A phenylalanine at the very end of the chain marked the binding site on the target, a head-tail connector protein from Alphaproteobacteria. The binder was a 93-residue miniprotein. All structures and outcomes described here were computed, and none was measured in an experiment.

Target sequence: MAIATFHQLSDQLSLTTDVLAYDGNLLQDKLDAAQAYIERMLGFRIEEEFGGEDQDPIPPDLVEAVLQLAAWWYEQRETALTGTIVAEVPFGVQEIITAYREFTF

Starting binder sequence: HEIEGPISESSIRAIRRRFVLRRGPRSAREKPPEFSPDSPEGRRRLRLLHAVGRAVRRGDVEVTYDERENAIVIRQKDGTIRRLREVRDGDDQ

Structure prediction before any mutation:
């Protein structure tokens, strides 16, 4: 289902073991939401095209895009507590989406 | 007589090595590979091949193989033709 793990997301956010145990479901929800959003923007489901027995491996840049977006949305929750709000999709995520949408048929 | 007809999605993926990674040199005079999946050009070609495969599955394109030019020929329903050759000059259509 998800192409990235919540352990990878936890590492991205530099979370401690105690936070991971408390927020694990939230982290998984953000990861699932980020992957769904990216797949909607891509126009295809990543695991339909990659990672299977006879398929190319899941591209690391797509994994990174999912992780960055999930981390961004998780931190956006934290930022709202401090009064700083950033609404845009991170530029690196947009670049990756654009690269995979380069071809139109 | 050559076999002519659409190439299936799975066949497109199966030939990706011919268009992303040239097979390694097998004589001292052979040129080194021009593409790899780790290069920007190789990654772009892989993205193209995957997009073509999806389009074939949807019925939006027909793909044939031109053995004389060693190129994939992609025909869209609106008449647009794109060629993907093992050499760079064939990528402009």
């Amino acid at each position: 289902m998800a192409i990235a793990t919540f352990h990878q997301l936890s590492d991205q956010l530099s979370l401690t073991t105690d936070v991971l145990a408390y927020d694990g479901n939230l982290l998984q929800d953000k990861l699932d939401a980020a992957q769904a959003y990216i797949e909607r923007m891509l126009g295809f489901r990543i695991e339909e095209e990659f990672g299977g027995e006879d398929q190319d491996p899941i591209p690391p840049d797509l994994v990174e895009a999912v992780l960055q977006l999930a981390a961004w949305w998780y931190e956006q929750r934290e930022t709202a507590l401090t009064g700083t709000i950033v609404a845009e999709v991170p530029f690196g995520v947009q670049e990756i989406i654009t690269a995979y949408r380069e071809f139109t048929f | 007589h050559e076999i002519e007809g659409p190439i299936s999605e799975s066949s497109i993926r199966a030939i990706r090595r011919r268009f992303v990674l040239r097979r390694g040199p097998r004589s001292a005079r052979e040129k080194p590979p021009e593409f790899s999946p780790d290069s920007p050009e190789g990654r772009r070609r892989l993205r193209l091949l995957h997009a073509v495969g999806r389009a074939v599955r949807r019925g939006d394109v027909e793909v044939t193989y031109d053995e004389r030019e060693n190129a994939i020929v992609i025909r869209q329903k609106d008449g647009t033709i794109r060629r993907l050759r093992e050499v760079r000059d064939g990528d402009d259509q």

In the starting model, that terminal residue, Phe105, lay between the binder's second helix and its strands. The same helix met the target's aromatic Phe44, Phe50, Tyr100 and Phe103 and its acidic Glu49, Asp56 and Glu102. Each variant was made from the best design so far and compared with it.

The first edit, Leu46Phe, replaced a second-helix leucine that rested against target Asp56. It was likely an improvement and was carried forward. The pose shifted, and the ring reached target Phe50 and Pro59 as well as Asp56, probably covering nonpolar surface that leucine had left open.

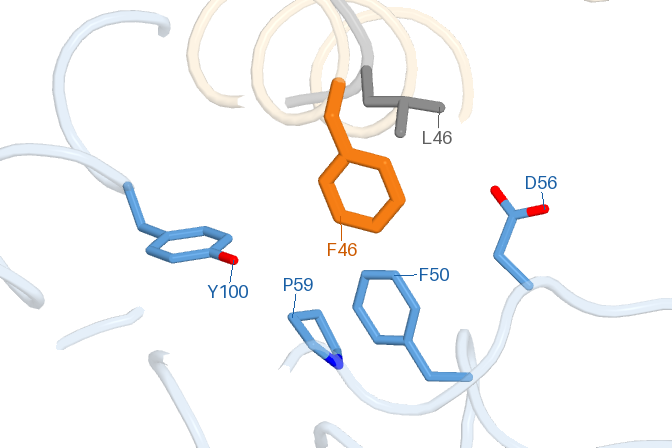
Leu46Phe, with the old side chain in gray, the new one in orange, and target Phe50, Asp56, Pro59 and Tyr100 in blue. The close-ups each come from a single predicted structure, whose polar contacts are dashed; the text counts only contacts that most of the models share.

Phe46Asn+Leu48Glu changed that ring and a nearby leucine that touched target Phe103. Due to these edits, the predicted interaction was severely undermined. No reliable pose emerged. Making two hydrophobic contacts polar was a plausible cause, though their shares could not be separated.

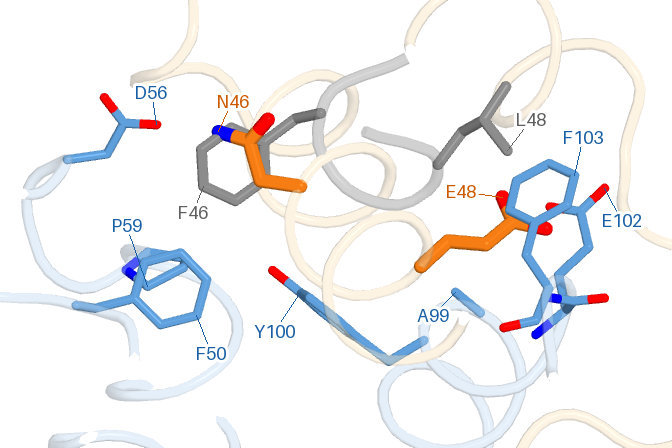
Phe46Asn+Leu48Glu overlaid on the earlier pose, near target Phe50, Asp56, Pro59 and Phe103.

Arg47Glu+Leu48Lys altered the same leucine and its helix neighbor, an arginine that lay against target Ala99 and Tyr100, hydrogen-bonded to the Ala99 backbone and formed a salt bridge with Glu102. Predicted binding, given this pair, dropped sharply. The binder could not be placed with confidence, perhaps because an acid would face Glu102 and a charge would adjoin Phe103.

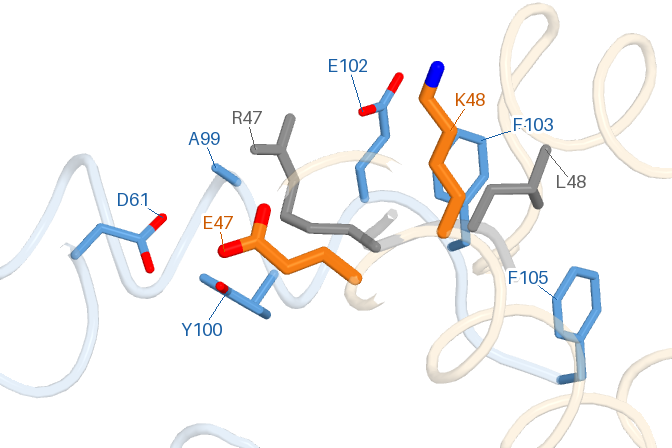
Arg47Glu+Leu48Lys overlaid on the earlier pose, near target Ala99, Tyr100, Glu102 and Phe103.

Arg44Glu reversed the charge of a second-helix residue that paired with target Glu102 and touched Phe103. This variant lost much of its predicted affinity. The glutamate kept only the Phe103 contact, and binder Arg47 lost its backbone hydrogen bond. The result suggested that a positive charge opposite Glu102 mattered.

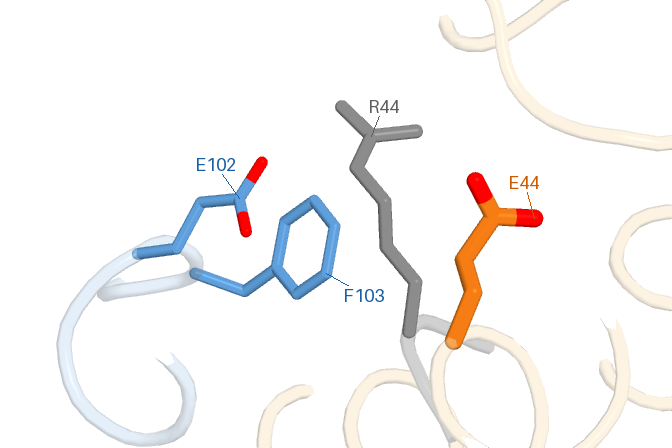
Arg44Glu beside target Glu102 and Phe103.

Arg26Ala+Ala55Phe changed a loop arginine that hydrogen-bonded to the backbone of target Asp54 and a second-helix alanine that touched Phe105. Bearing both, the binder was predicted to bind far less strongly. In a shifted pose, binder Ala26 made no steady contact, while Phe55 met target Thr104 and Phe105, and binder Ala51 lost Phe105. Crowding at the target's terminus, loss of the loop contact or both could have been responsible.

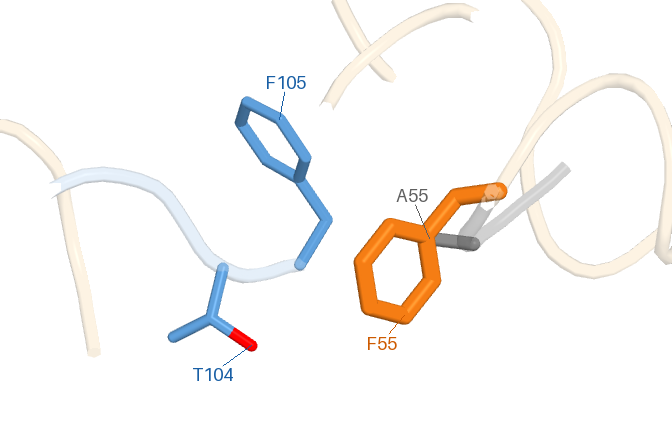
Ala55Phe beside target Thr104 and Phe105.

Leu48Phe enlarged the helix residue lying against target Phe103. Introduced into this binder, it was a neutral change for predicted binding and was not kept. The ring touched both Phe103 and Phe105, but binder Ala51 lost both, so packing seemed to have been merely redistributed.

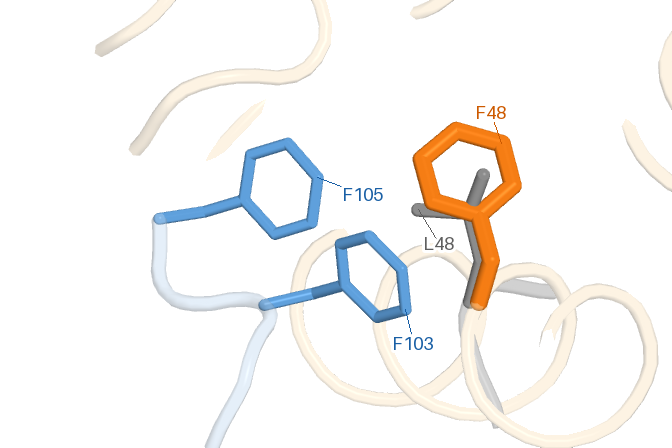
Leu48Phe beside target Phe103 and Phe105.

Leu48Lys placed a charge at the same contact with target Phe103. It was likely a setback. Lysine still reached the ring, but its charged tip presumably suited these aromatic surroundings less well than leucine or phenylalanine did.

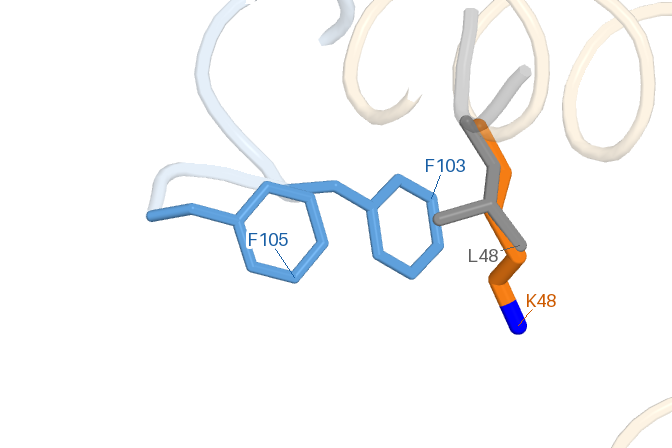
Leu48Lys beside target Phe103 and Phe105.

Leu48Trp+Arg57Val replaced that leucine and an arginine farther along the helix that formed a salt bridge with target Glu49. Due to the pair, the modelled interaction was greatly weakened. With no dependable pose, excess bulk at position 48 and loss of the salt bridge both remained possible explanations.

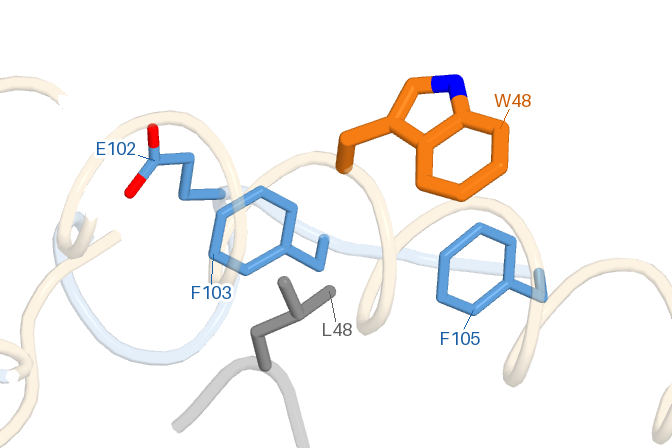
Leu48Trp overlaid on the earlier pose, near target Glu102, Phe103 and Phe105.

Lys31Gly removed a binder loop side chain that had no consistent contact with the target. Predicted binding stayed about level, and the edit was set aside. Glycine made no lasting contact either, and the gains and losses elsewhere apparently had little net effect.

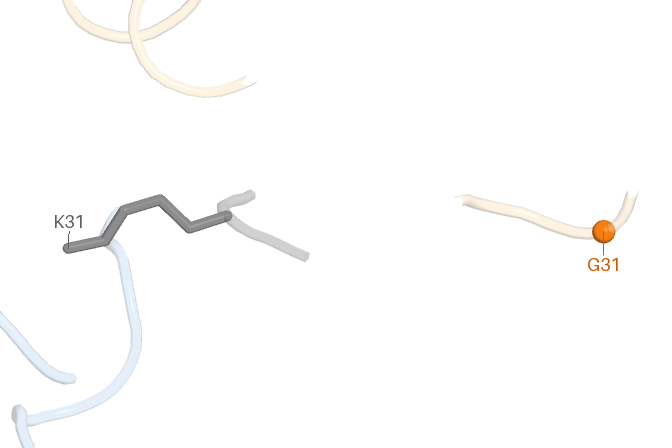
Lys31Gly, with the old binder overlaid on the new pose and no target residue close enough to draw.

Arg47Leu replaced the helix arginine that engaged target Ala99, Tyr100 and Glu102. The variant lost affinity in the prediction. Leucine lay against Ala99, Tyr100 and Phe103, but this packing apparently could not make up for the arginine's hydrogen bond and salt bridge.

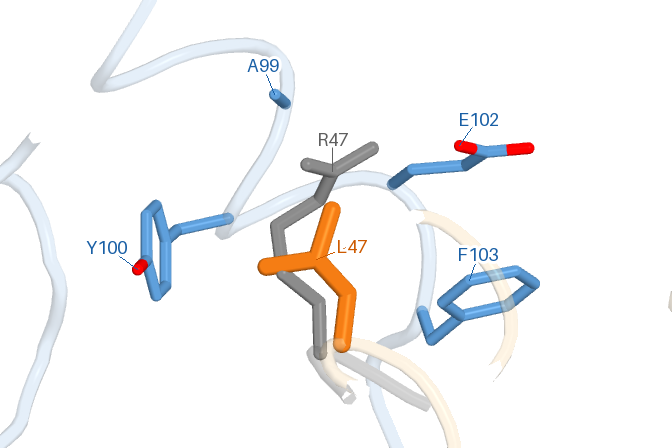
Arg47Leu beside target Ala99, Tyr100, Glu102 and Phe103.

Phe46Tyr+Arg47Val changed the same arginine and the ring that sat against target Phe50, Asp56 and Pro59. With these substitutions, the binder was expected to bind less strongly. Tyrosine retained the ring's contacts and added a hydrogen bond to the backbone of target Pro57, while valine only touched Ala99 and Tyr100. The missing arginine was a plausible cause, as with Arg47Leu, but tyrosine's own effect was not isolated.

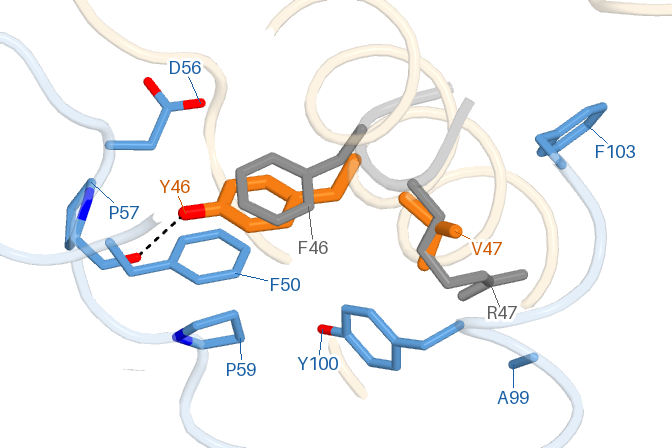
Phe46Tyr+Arg47Val beside target Phe50, Asp56, Pro57, Pro59, Ala99 and Tyr100.

Arg82Phe altered a fourth-strand residue that touched target Phe105 and hydrogen-bonded to the Thr104 backbone. In this binder, it was a neutral change for computed binding and was not retained. The ring kept the Phe105 contact, so either aromatic packing offset the lost bond or that bond had contributed little.

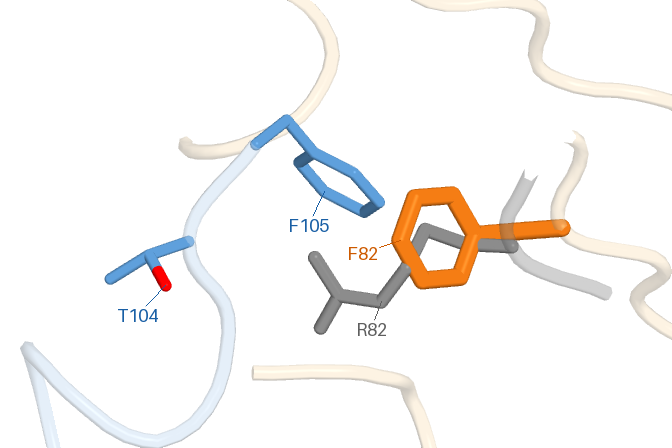
Arg82Phe beside target Thr104 and Phe105.

Gly5Ile+Gln76Arg changed a first-strand glycine with no regular target contact and a third-strand glutamine that touched target Phe105. The pair was likely an improvement, and this variant became the best design so far. Isoleucine reached target Phe103, and arginine stayed against Phe105. Elsewhere, binder Arg18 paired with target Asp56, while binder His50 gave up its bond to Asp56 and met Phe44 and Glu49. Added cover for Phe103 may have helped, but neither edit was tested alone.

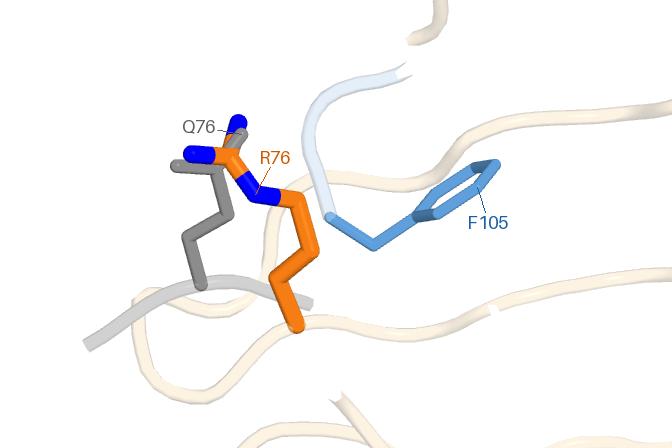
Gln76Arg beside target Phe105.

Phe46Arg+His50Asp replaced the ring facing target Phe50, Asp56 and Pro59, along with the histidine one turn away, which touched Phe44, Glu49 and Phe50 and hydrogen-bonded to Glu49. Due to these edits, the predicted interaction was badly undermined. The pose moved, and the arginine formed a salt bridge with Asp56 but lacked the Phe50 and Pro59 contacts. The new aspartate touched Phe50 and also lay near Asp56, so lost packing and charge repulsion may both have contributed.

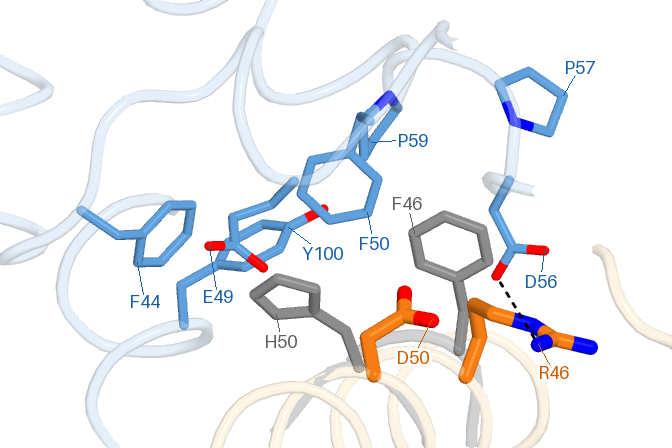
Phe46Arg+His50Asp beside target Phe44, Glu49, Phe50, Asp56 and Pro59.

Arg47Phe+His50Ile changed that histidine and the arginine lying along target Ala99 and Tyr100. Modelled binding, given both edits, fell steeply. No trustworthy pose was available to explain why, although neither new side chain could have supplied its predecessor's hydrogen bond.

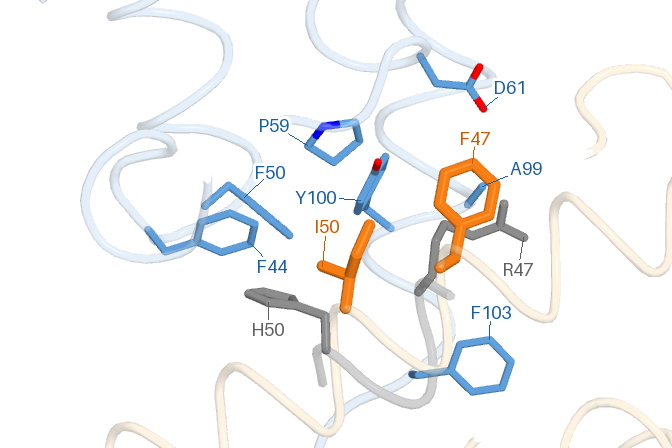
Arg47Phe+His50Ile overlaid on the earlier pose, near target Phe44, Phe50, Ala99 and Tyr100.

His50Trp enlarged the binder ring set among target Phe44, Glu49 and Phe50. The variant was predicted to lose affinity. Tryptophan kept those neighbors but not the hydrogen bond to Glu49. Binder Arg54 also lost target Gly43 and Phe44, and binder Arg18 lost its salt bridge, suggesting that the larger ring disturbed the surrounding contacts.

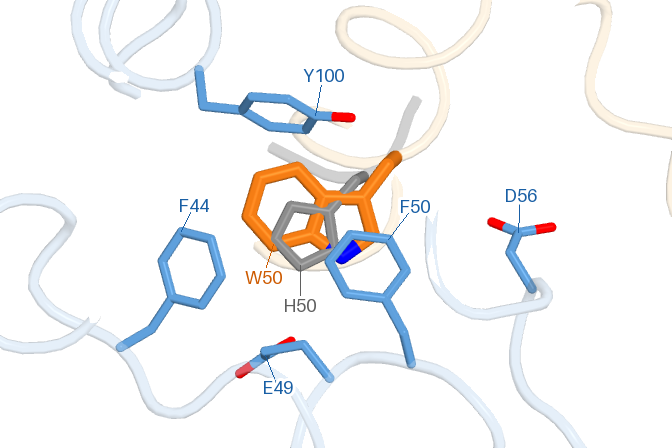
His50Trp beside target Phe44, Glu49, Phe50, Asp56 and Tyr100.

The best design overall carried Leu46Phe+Gly5Ile+Gln76Arg. It had a confidently modelled interface and was predicted to bind far better than the starting design.

Final binder sequence: HEIEIPISESSIRAIRRRFVLRRGPRSAREKPPEFSPDSPEGRRRFRLLHAVGRAVRRGDVEVTYDERENAIVIRRKDGTIRRLREVRDGDDQ

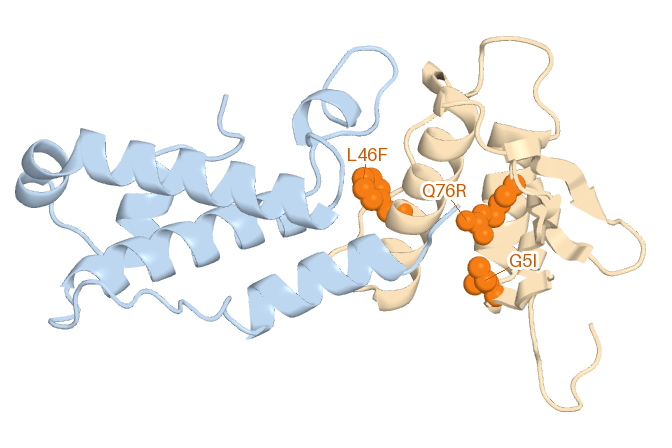
The final complex, with the target in pale blue, the binder in pale orange and side chains that differ from the start as orange spheres.

Against this target, the predictions favored a helix that combined hydrophobic packing with positive charges facing the target's acids. The preferred binder residues were phenylalanine at 46 against target Phe50 and Pro59, leucine or phenylalanine at 48 against Phe103 and Phe105, arginine at 44 opposite Glu102, arginine at 47 reaching the Ala99 backbone, and histidine at 50 beside Glu49. Binder Arg54 and Arg57 also paired with Glu49 in the best model. The target's terminal Phe105 was enclosed by small alanines at binder positions 51 and 55, aliphatic residues at 52, 61, 74 and 84, and arginines at 76 and 82, with phenylalanine tolerated at 82. Isoleucine at 5, against target Phe103, was favored jointly with arginine at 76. The predictions disfavored an acid at 44, leucine at 47, lysine at 48 and tryptophan at 50. On the less specific evidence of paired edits, they also argued against asparagine or arginine at 46, acids at 47, 48 or 50, and a bulky ring at 55.